Nanobody variants against a Brachyspira UPF0033 domain-containing protein

The target, a UPF0033 domain-containing protein from Brachyspira: MPDTIKVDTRGMSCSQASFQAKCAAINNIELNTIIEVLVSGHSSCESVIRGCKKYGYEGTFKHIENEDILVTLTKVK

The starting nanobody binder, numbered sequentially along its chain: EVQLVESGGRLVRTGGSLRLSCAASGFTSSPFIMGWFRQAPGKEREVVAAIGRSGGVITHASFVKGRFTISRDNAKNTVYLQMNSLKPEDTAVYYCAAVSFVRGRYKDLVMYWGQGTQVTVSS

This is the structural model for those sequences.
């Protein structure tokens, strides 16, 4: 069972949030790896998902407390 | 103690060139991603470029369009940003950043920041 990588980007710019998610994606190449990214808004959520797609990650999201969003990225290829 | 020290920021004219340097010290373990961010007045901090320990460029912002080149010297733990064809819109404080992985719940990735160096591009 692959470890879940957890990255908290709340309060960061979209650029910074996407950058941190990409760093996690680049560092974790095993299929079925899960990266959970906490973001503060939809702009960061979209940037994180788009930014990690080229590294073989697909993203889903759900709203959590305080209007934060949990992005779940899964290594599918 | 981890430290990132930027240097090289100054006033230059439109079309000019500038090279920024960032020396890293105090890291106990292996190489990480290093990069440059910038923050103009009234704007959020944004990524400019980043490079991995192997020398592979991880990202360049679209506004760079081949004008900026990131490189690193692992022997000196130093990252450089060569900035060419500078425009007034490049005026900002430029921050060095370093990324390392620290195993732990909710904070597996840690970013380190320098204090920033001012780049001003005049007409």
């Amino acid at each position: 069972m692959p470890d879940t990588i957890k990255v908290d980007t709340r309060g960061m710019s979209c650029s910074q949030a996407s950058f941190q998610a990409k760093c996690a994606a680049i560092n974790n190449i095993e299929l079925n790896t899960i990266i959970e990214v906490l973001v503060s808004g939809h702009s960061s959520c979209e940037s994180v998902i788009r930014g990690c797609k080229k590294y073989g990650y697909e993203g889903t999201f759900k709203h959590i407390e305080n209007e934060d969003i949990l992005v779940t990225l899964t290594k599918v290829k | 103690e981890v430290q990132l020290v930027e240097s090289g920021g100054r006033l230059v004219r439109t079309g000019g060139s500038l090279r920024l340097s960032c020396a890293a010290s105090g890291f106990t373990s292996s190489p990480f991603i290093m990069g440059w961010f910038r923050q103009a007045p009234g704007k959020e901090r944004e990524v400019v470029a980043a490079i991995g320990r192997s020398g592979g460029v991880i990202t360049h912002a679209s506004f760079v369009k081949g004008r900026f080149t990131i490189s690193r010297d692992n022997a000196k733990n130093t990252v450089y940003l060569q900035m060419n064809s500078l425009k007034p819109e490049d005026t900002a404080v430029y921050y060095c950043a370093a990324v390392s992985f620290v195993r732990g719940r909710y904070k597996d990735l840690v970013m380190y920041w320098g204090q920033g160096t001012q780049v001003t591009v005049s007409s």

Every structure and outcome here is a computer prediction, and none has been measured in an assay.

1. Binder I33 rests on target F19 and C23, binder I58 touches target I26, and binder D108 shares a backbone hydrogen bond with target K6. Does I33F/I58M/D108I help or hurt predicted binding? It helps, and all three substitutions are carried forward. The pose shifts: F33 meets target C23 and I26, M58 meets target F19 and I26, and I108 only grazes target K6, whose backbone now pairs with binder K107 and L109. Framework contacts with target S13 and S15 disappear. This step alone cannot assign the credit.

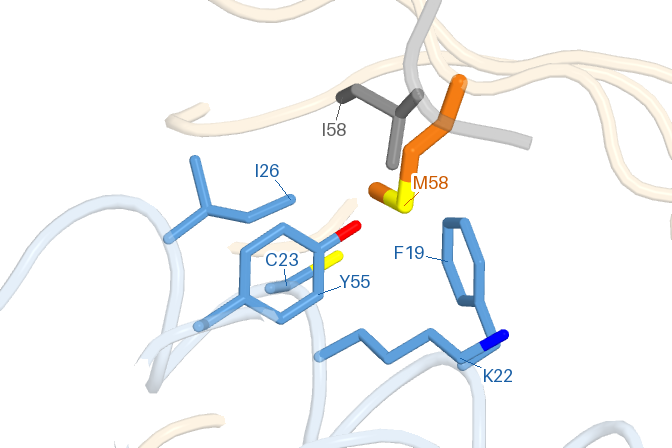
Close-up of I58M, with the old side chain gray, the new one orange, and target F19, K22, C23, I26 and Y55 blue. Throughout, dashed lines are the polar contacts of just the one model drawn; the text counts only contacts that most of the models share.

2. Binder F33 lies against target C23 and I26. Is the F33I version a better binder than the best design so far? No, it is predicted to be poorer, so F33 stays. The variant has no reliable pose. This reversal suggests that phenylalanine contributes to step 1, perhaps by covering the target helix more fully.

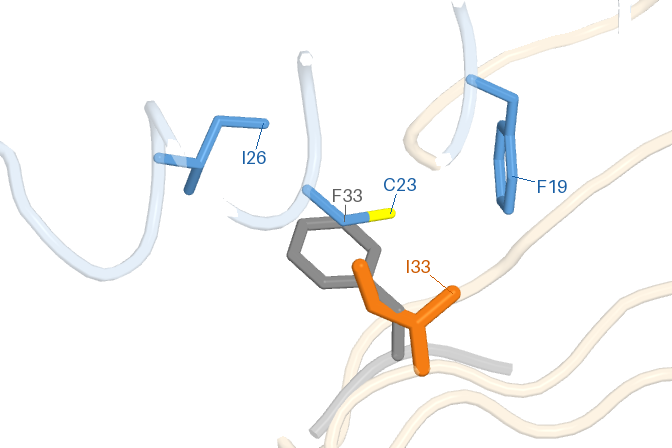
F33I beside target F19, C23 and I26.

3. Binder G52, in CDR2, makes no consistent target contact. Does G52L strengthen the binder's hold? Yes, predicted binding strengthens greatly, and L52 is kept. The leucine only brushes target I26, but binder E44 and R45 regain target S13, and binder V47 regains target S15. The benefit may be indirect, with a less flexible CDR2 helping to seat the framework.

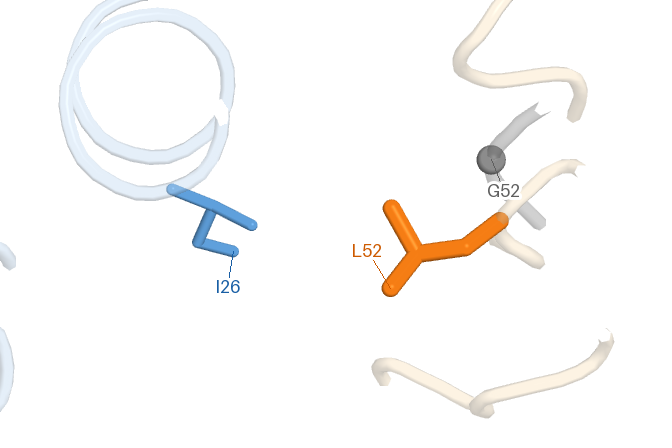
G52L beside target I26.

4. Binder K107, in CDR3, pairs its backbone with target T4 and K6, touches I5 and hydrogen-bonds to N28. Would K107R bind better or worse than the best design so far? Worse, by prediction, so lysine stays. Arginine keeps all these contacts, while binder V99 loses target F19. The local contacts do not explain the decline.

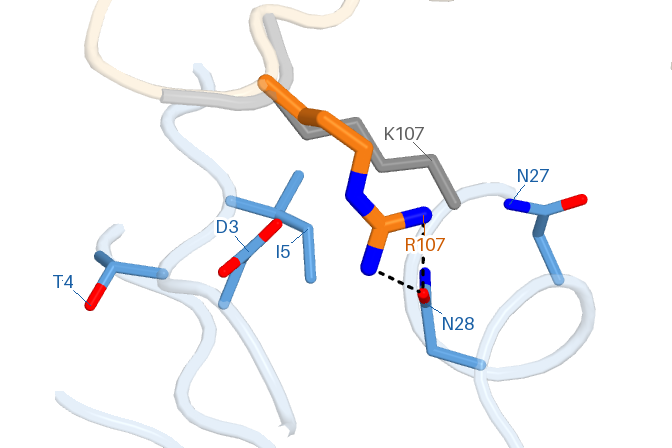
K107R with target D3, T4, I5, N27 and N28.

5. Binder F101, also in CDR3, nestles against target I5, A24 and N27. Would F101I bind more weakly or more strongly? More weakly, the prediction says, and it is dropped. Isoleucine retains only target N27, probably because it lacks the ring's reach between the target's strand and helix.

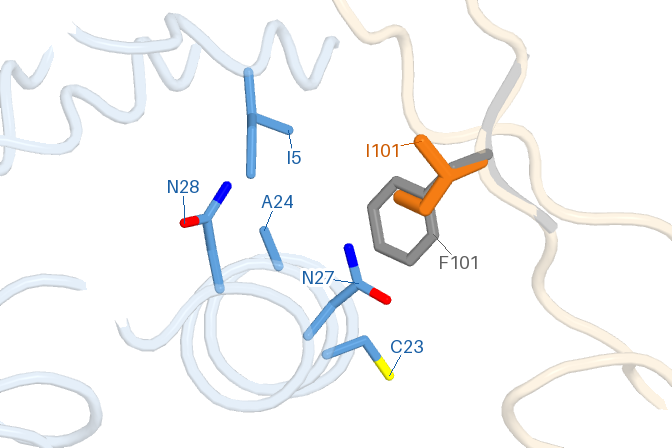
F101I with target I5, C23, A24, N27 and N28.

6. Binder L109, in CDR3, pairs its backbone with target K6 and touches V7 and Q20. What is the net effect of L109W? A large loss in predicted binding, so leucine stays. No dependable pose emerges. Tryptophan may be too bulky for the space between strand and helix.

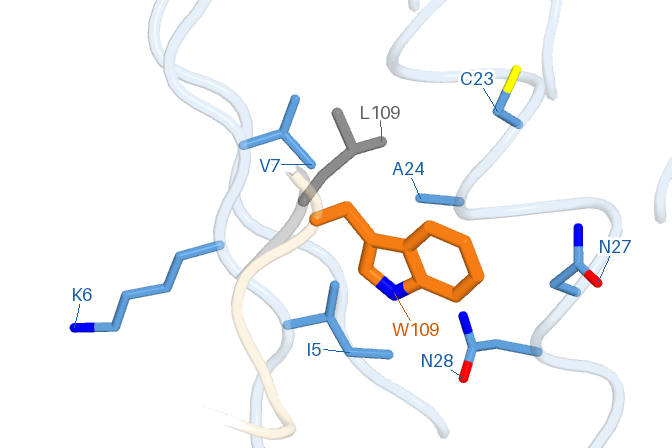
L109W with target residues including I5, K6, V7 and C23.

7. Binder R103, in CDR3, forms a salt bridge with target D3. Does R103N help or hurt? Predicted binding suffers, and arginine stays. Asparagine finds no steady partner, binder V99 loses target F19, and binder F101 loses target I5. Removing the positive charge opposite an aspartate is the likely cause.

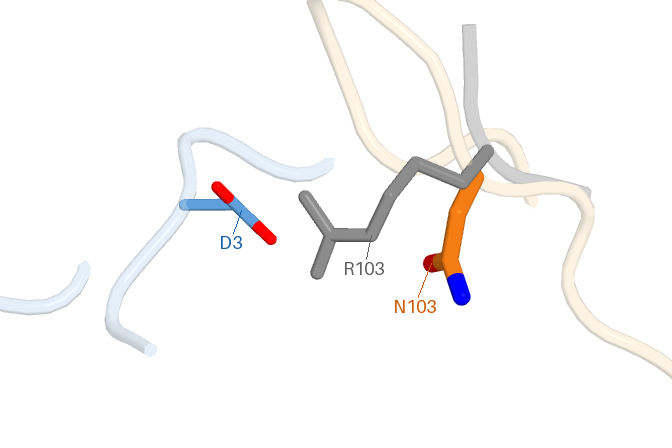
R103N beside target D3.

8. Binder F33, in CDR1, sits on target C23 and I26. Is the F33Y version a better binder? No, it is predicted to be far poorer and is set aside. The model cannot place it with confidence. The added hydroxyl may be hard to accommodate on this largely nonpolar patch.

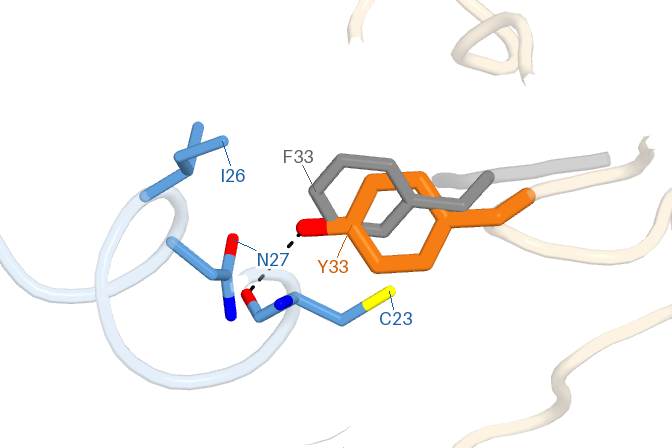
F33Y with target C23, I26 and N27.

9. Binder Y106, in CDR3, lies across target T4 and K6. Does Y106Q strengthen the hold? No, predicted binding gets much weaker, so tyrosine stays. Glutamine touches only target K6, and binder F101 loses target I5. A slim, flexible side chain probably covers this strand less well than tyrosine does.

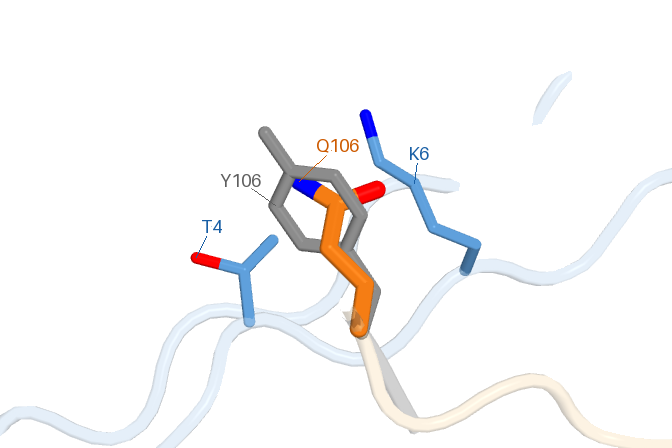
Y106Q beside target T4 and K6.

10. Binder F101 spans target I5, A24 and N27. Would F101H bind better or worse? Far worse in the prediction, and it is not kept. Its pose is uncertain. Histidine is smaller and more polar, so this step and step 5 together suggest that the site wants both reach and nonpolar character.

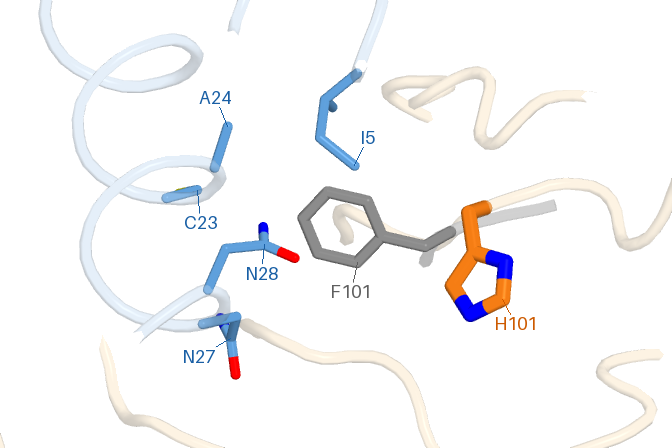
F101H with target I5, C23, A24, N27 and N28.

11. Binder F32, in CDR1, leans on target N27. Would F32P bind more weakly or more strongly? Much more strongly, by prediction, and it joins the best design so far. Proline hardly reaches target N27, but neighboring binder F33 picks up that contact, while binder V99 loses target F19. Proline restricts the backbone and may hold the loop in a shape that presents F33 well.

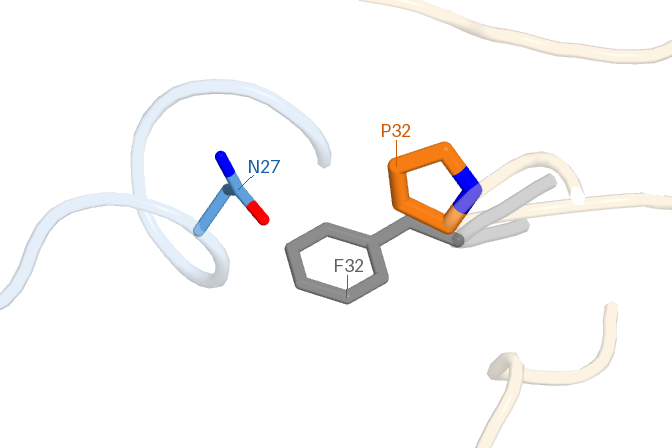
F32P beside target N27.

12. Binder P32 skims target N27, binder Y106 covers target T4 and K6, and binder L109 engages target K6, V7 and Q20. What is the net effect of P32L/Y106F/L109T? A large predicted loss, and none is kept. There is no trustworthy pose to inspect. A looser loop, a missing hydroxyl or a smaller, more polar residue at 109 could each contribute.

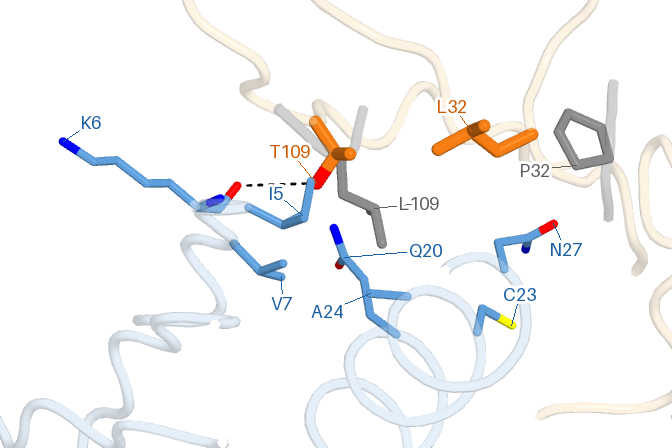
L109T and P32L with target residues including K6, V7, Q20 and N27.

13. Binder F33 touches target C23, I26 and N27. Binder Y106 and K107 line the target strand from T4 to K6, with K107 also reaching target D3 and N28. Does F33V/Y106D/K107R help or hurt? Predicted binding suffers badly, so all three are dropped. V33 keeps only target C23, R107 loses target N28, and binder V47 loses target S15. D106 gains a salt bridge to target K6, apparently too little to compensate, though the substitutions' effects cannot be separated.

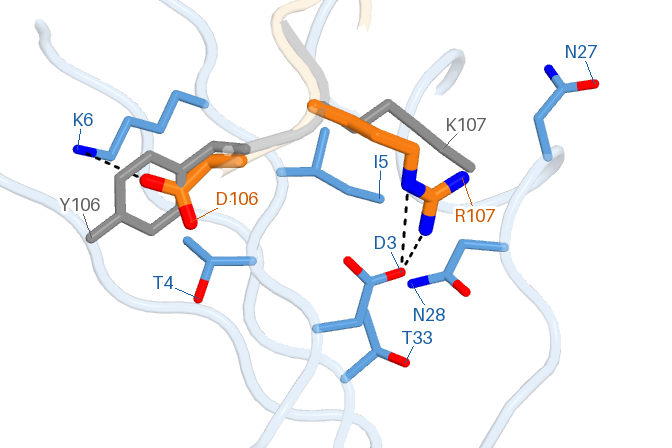
K107R and Y106D with target residues including D3, T4, I5, K6 and N28.

14. Binder Y106 rests on target T4 and K6. Is the Y106W version a better binder? No, it is predicted to be far poorer, and tyrosine stays. Tryptophan touches the same residues, so the contacts leave this result unexplained. Taken with step 9, it suggests that tyrosine's particular shape or hydroxyl matters.

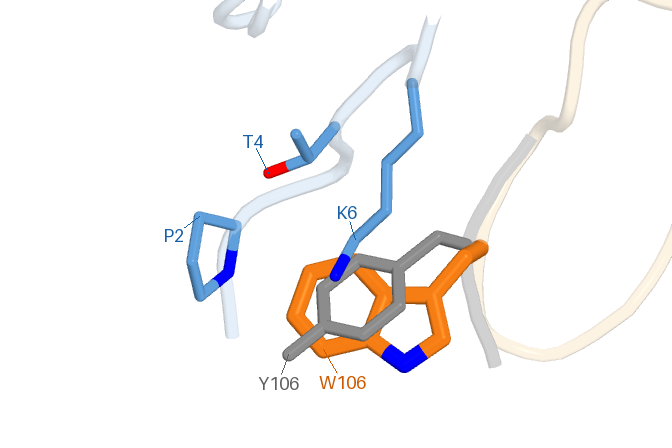
Y106W with target P2, T4 and K6.

15. Binder F33 lies along the target helix, binder F101 bridges that helix and target I5, and binder Y106 covers target T4 and K6. Does F33W/F101V/Y106Q strengthen the hold? No, predicted binding gets much weaker, and the set is discarded. The model settles on no reliable pose. Y106Q is damaging by itself in step 9, so the cost of the other two is unknown.

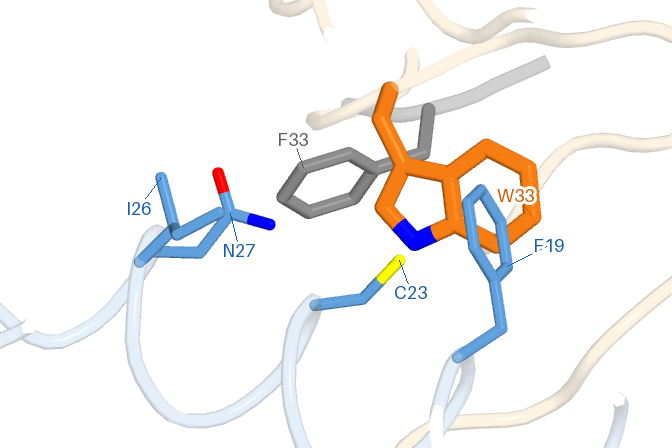
F33W with target F19, C23, I26 and N27.

16. Binder R103 and K107 both form salt bridges with target D3, while K107 and binder L109 pair with the target strand. Would R103H/K107S/L109V bind better or worse? Worse, by prediction, so nothing is carried forward. The backbone pairing survives, and V109 still touches target V7 and Q20. The salt bridges vanish, as does the hydrogen bond to target N28. Lost charge is a plausible cause that fits step 7, but it is not isolated here.

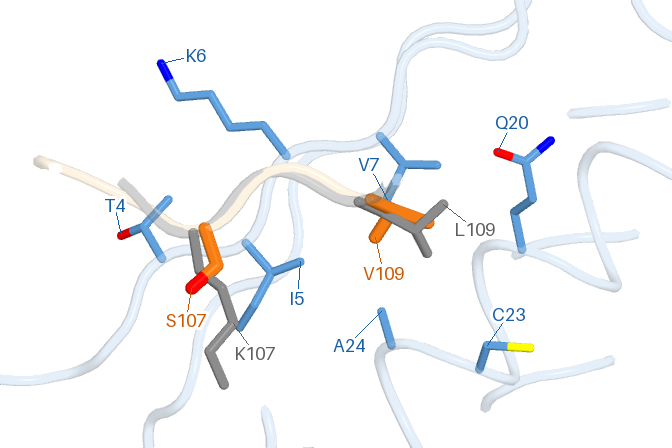
K107S and L109V with target residues including T4, I5, K6, V7 and Q20.

17. Binder R103 pairs its charge with target D3. Would R103K bind more weakly or more strongly? Probably neither, since the predictions are roughly equal, and arginine stays. Lysine preserves the salt bridge, which suggests that positive charge matters more here than which side chain carries it.

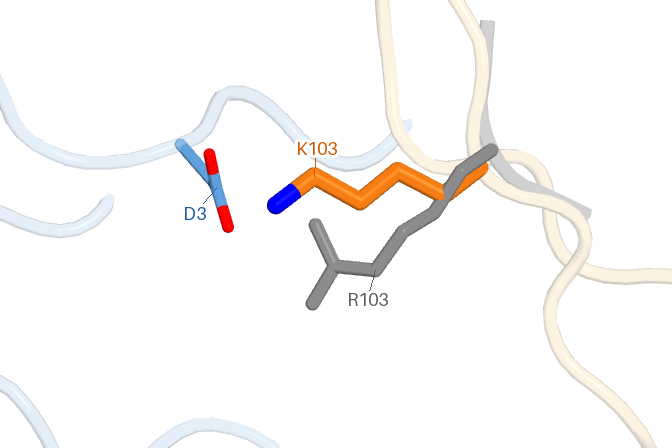
R103K beside target D3.

18. Binder F33, now next to proline, touches target C23, I26 and N27. What is the net effect of F33Y in this setting? A large loss in predicted binding, so phenylalanine stays. Tyrosine still touches target C23 and hydrogen-bonds to its backbone, but gives up I26 and N27. Satisfying the hydroxyl may pull the ring out of its broader seat.

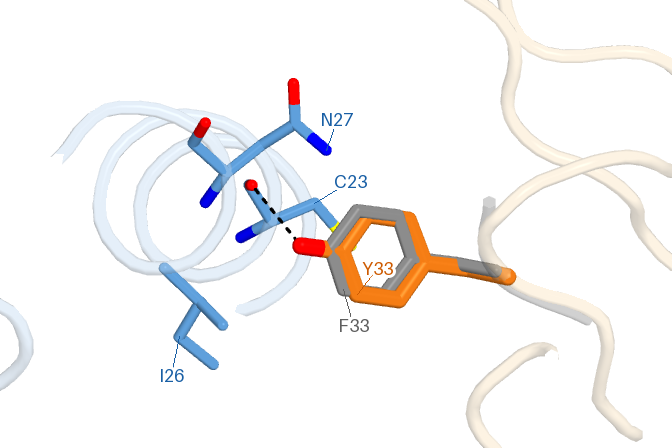
F33Y beside target C23, I26 and N27.

The best design overall comes from step 11. It carries F32P/I33F/G52L/I58M/D108I and is predicted to bind far better than the start, with a confidently modelled interface.

Its sequence: EVQLVESGGRLVRTGGSLRLSCAASGFTSSPPFMGWFRQAPGKEREVVAAILRSGGVMTHASFVKGRFTISRDNAKNTVYLQMNSLKPEDTAVYYCAAVSFVRGRYKILVMYWGQGTQVTVSS

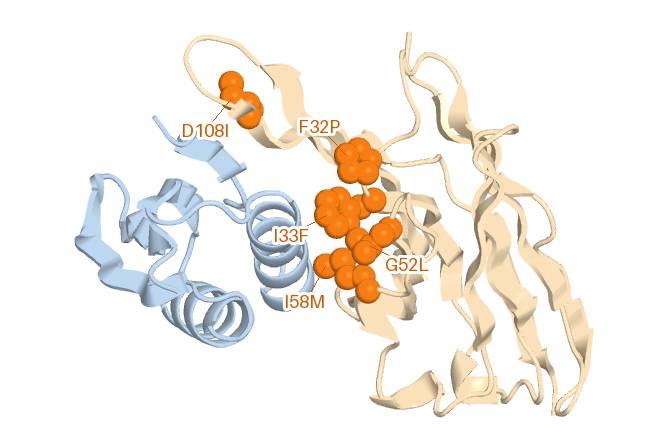
The whole final complex, with the target pale blue, the binder pale orange, and side chains that differ from the start shown as orange spheres.

The predictions favor a binder that covers the target's helix with nonpolar side chains while pairing with its strand. On the helix, binder F33 and M58 cover target C23 and I26, and binder F37, V47, A50, M58 and M111 surround target F19. Binder F101 links helix to strand, and the framework holds target S13 and S15. Proline at binder position 32 and leucine at 52 are strongly favored despite little direct contact, possibly because they shape the loops.

Along the strand, the predictions favor backbone hydrogen bonds from binder K107 and L109, tyrosine at binder position 106, and arginine or lysine at 103 facing target D3. In the binder, they argue against isoleucine or tyrosine at 33, isoleucine or histidine at 101, loss of charge at 103, glutamine or tryptophan at 106, arginine at 107 and tryptophan at 109. They also caution against accepting a new hydrogen bond or salt bridge at the expense of nonpolar contact with the helix.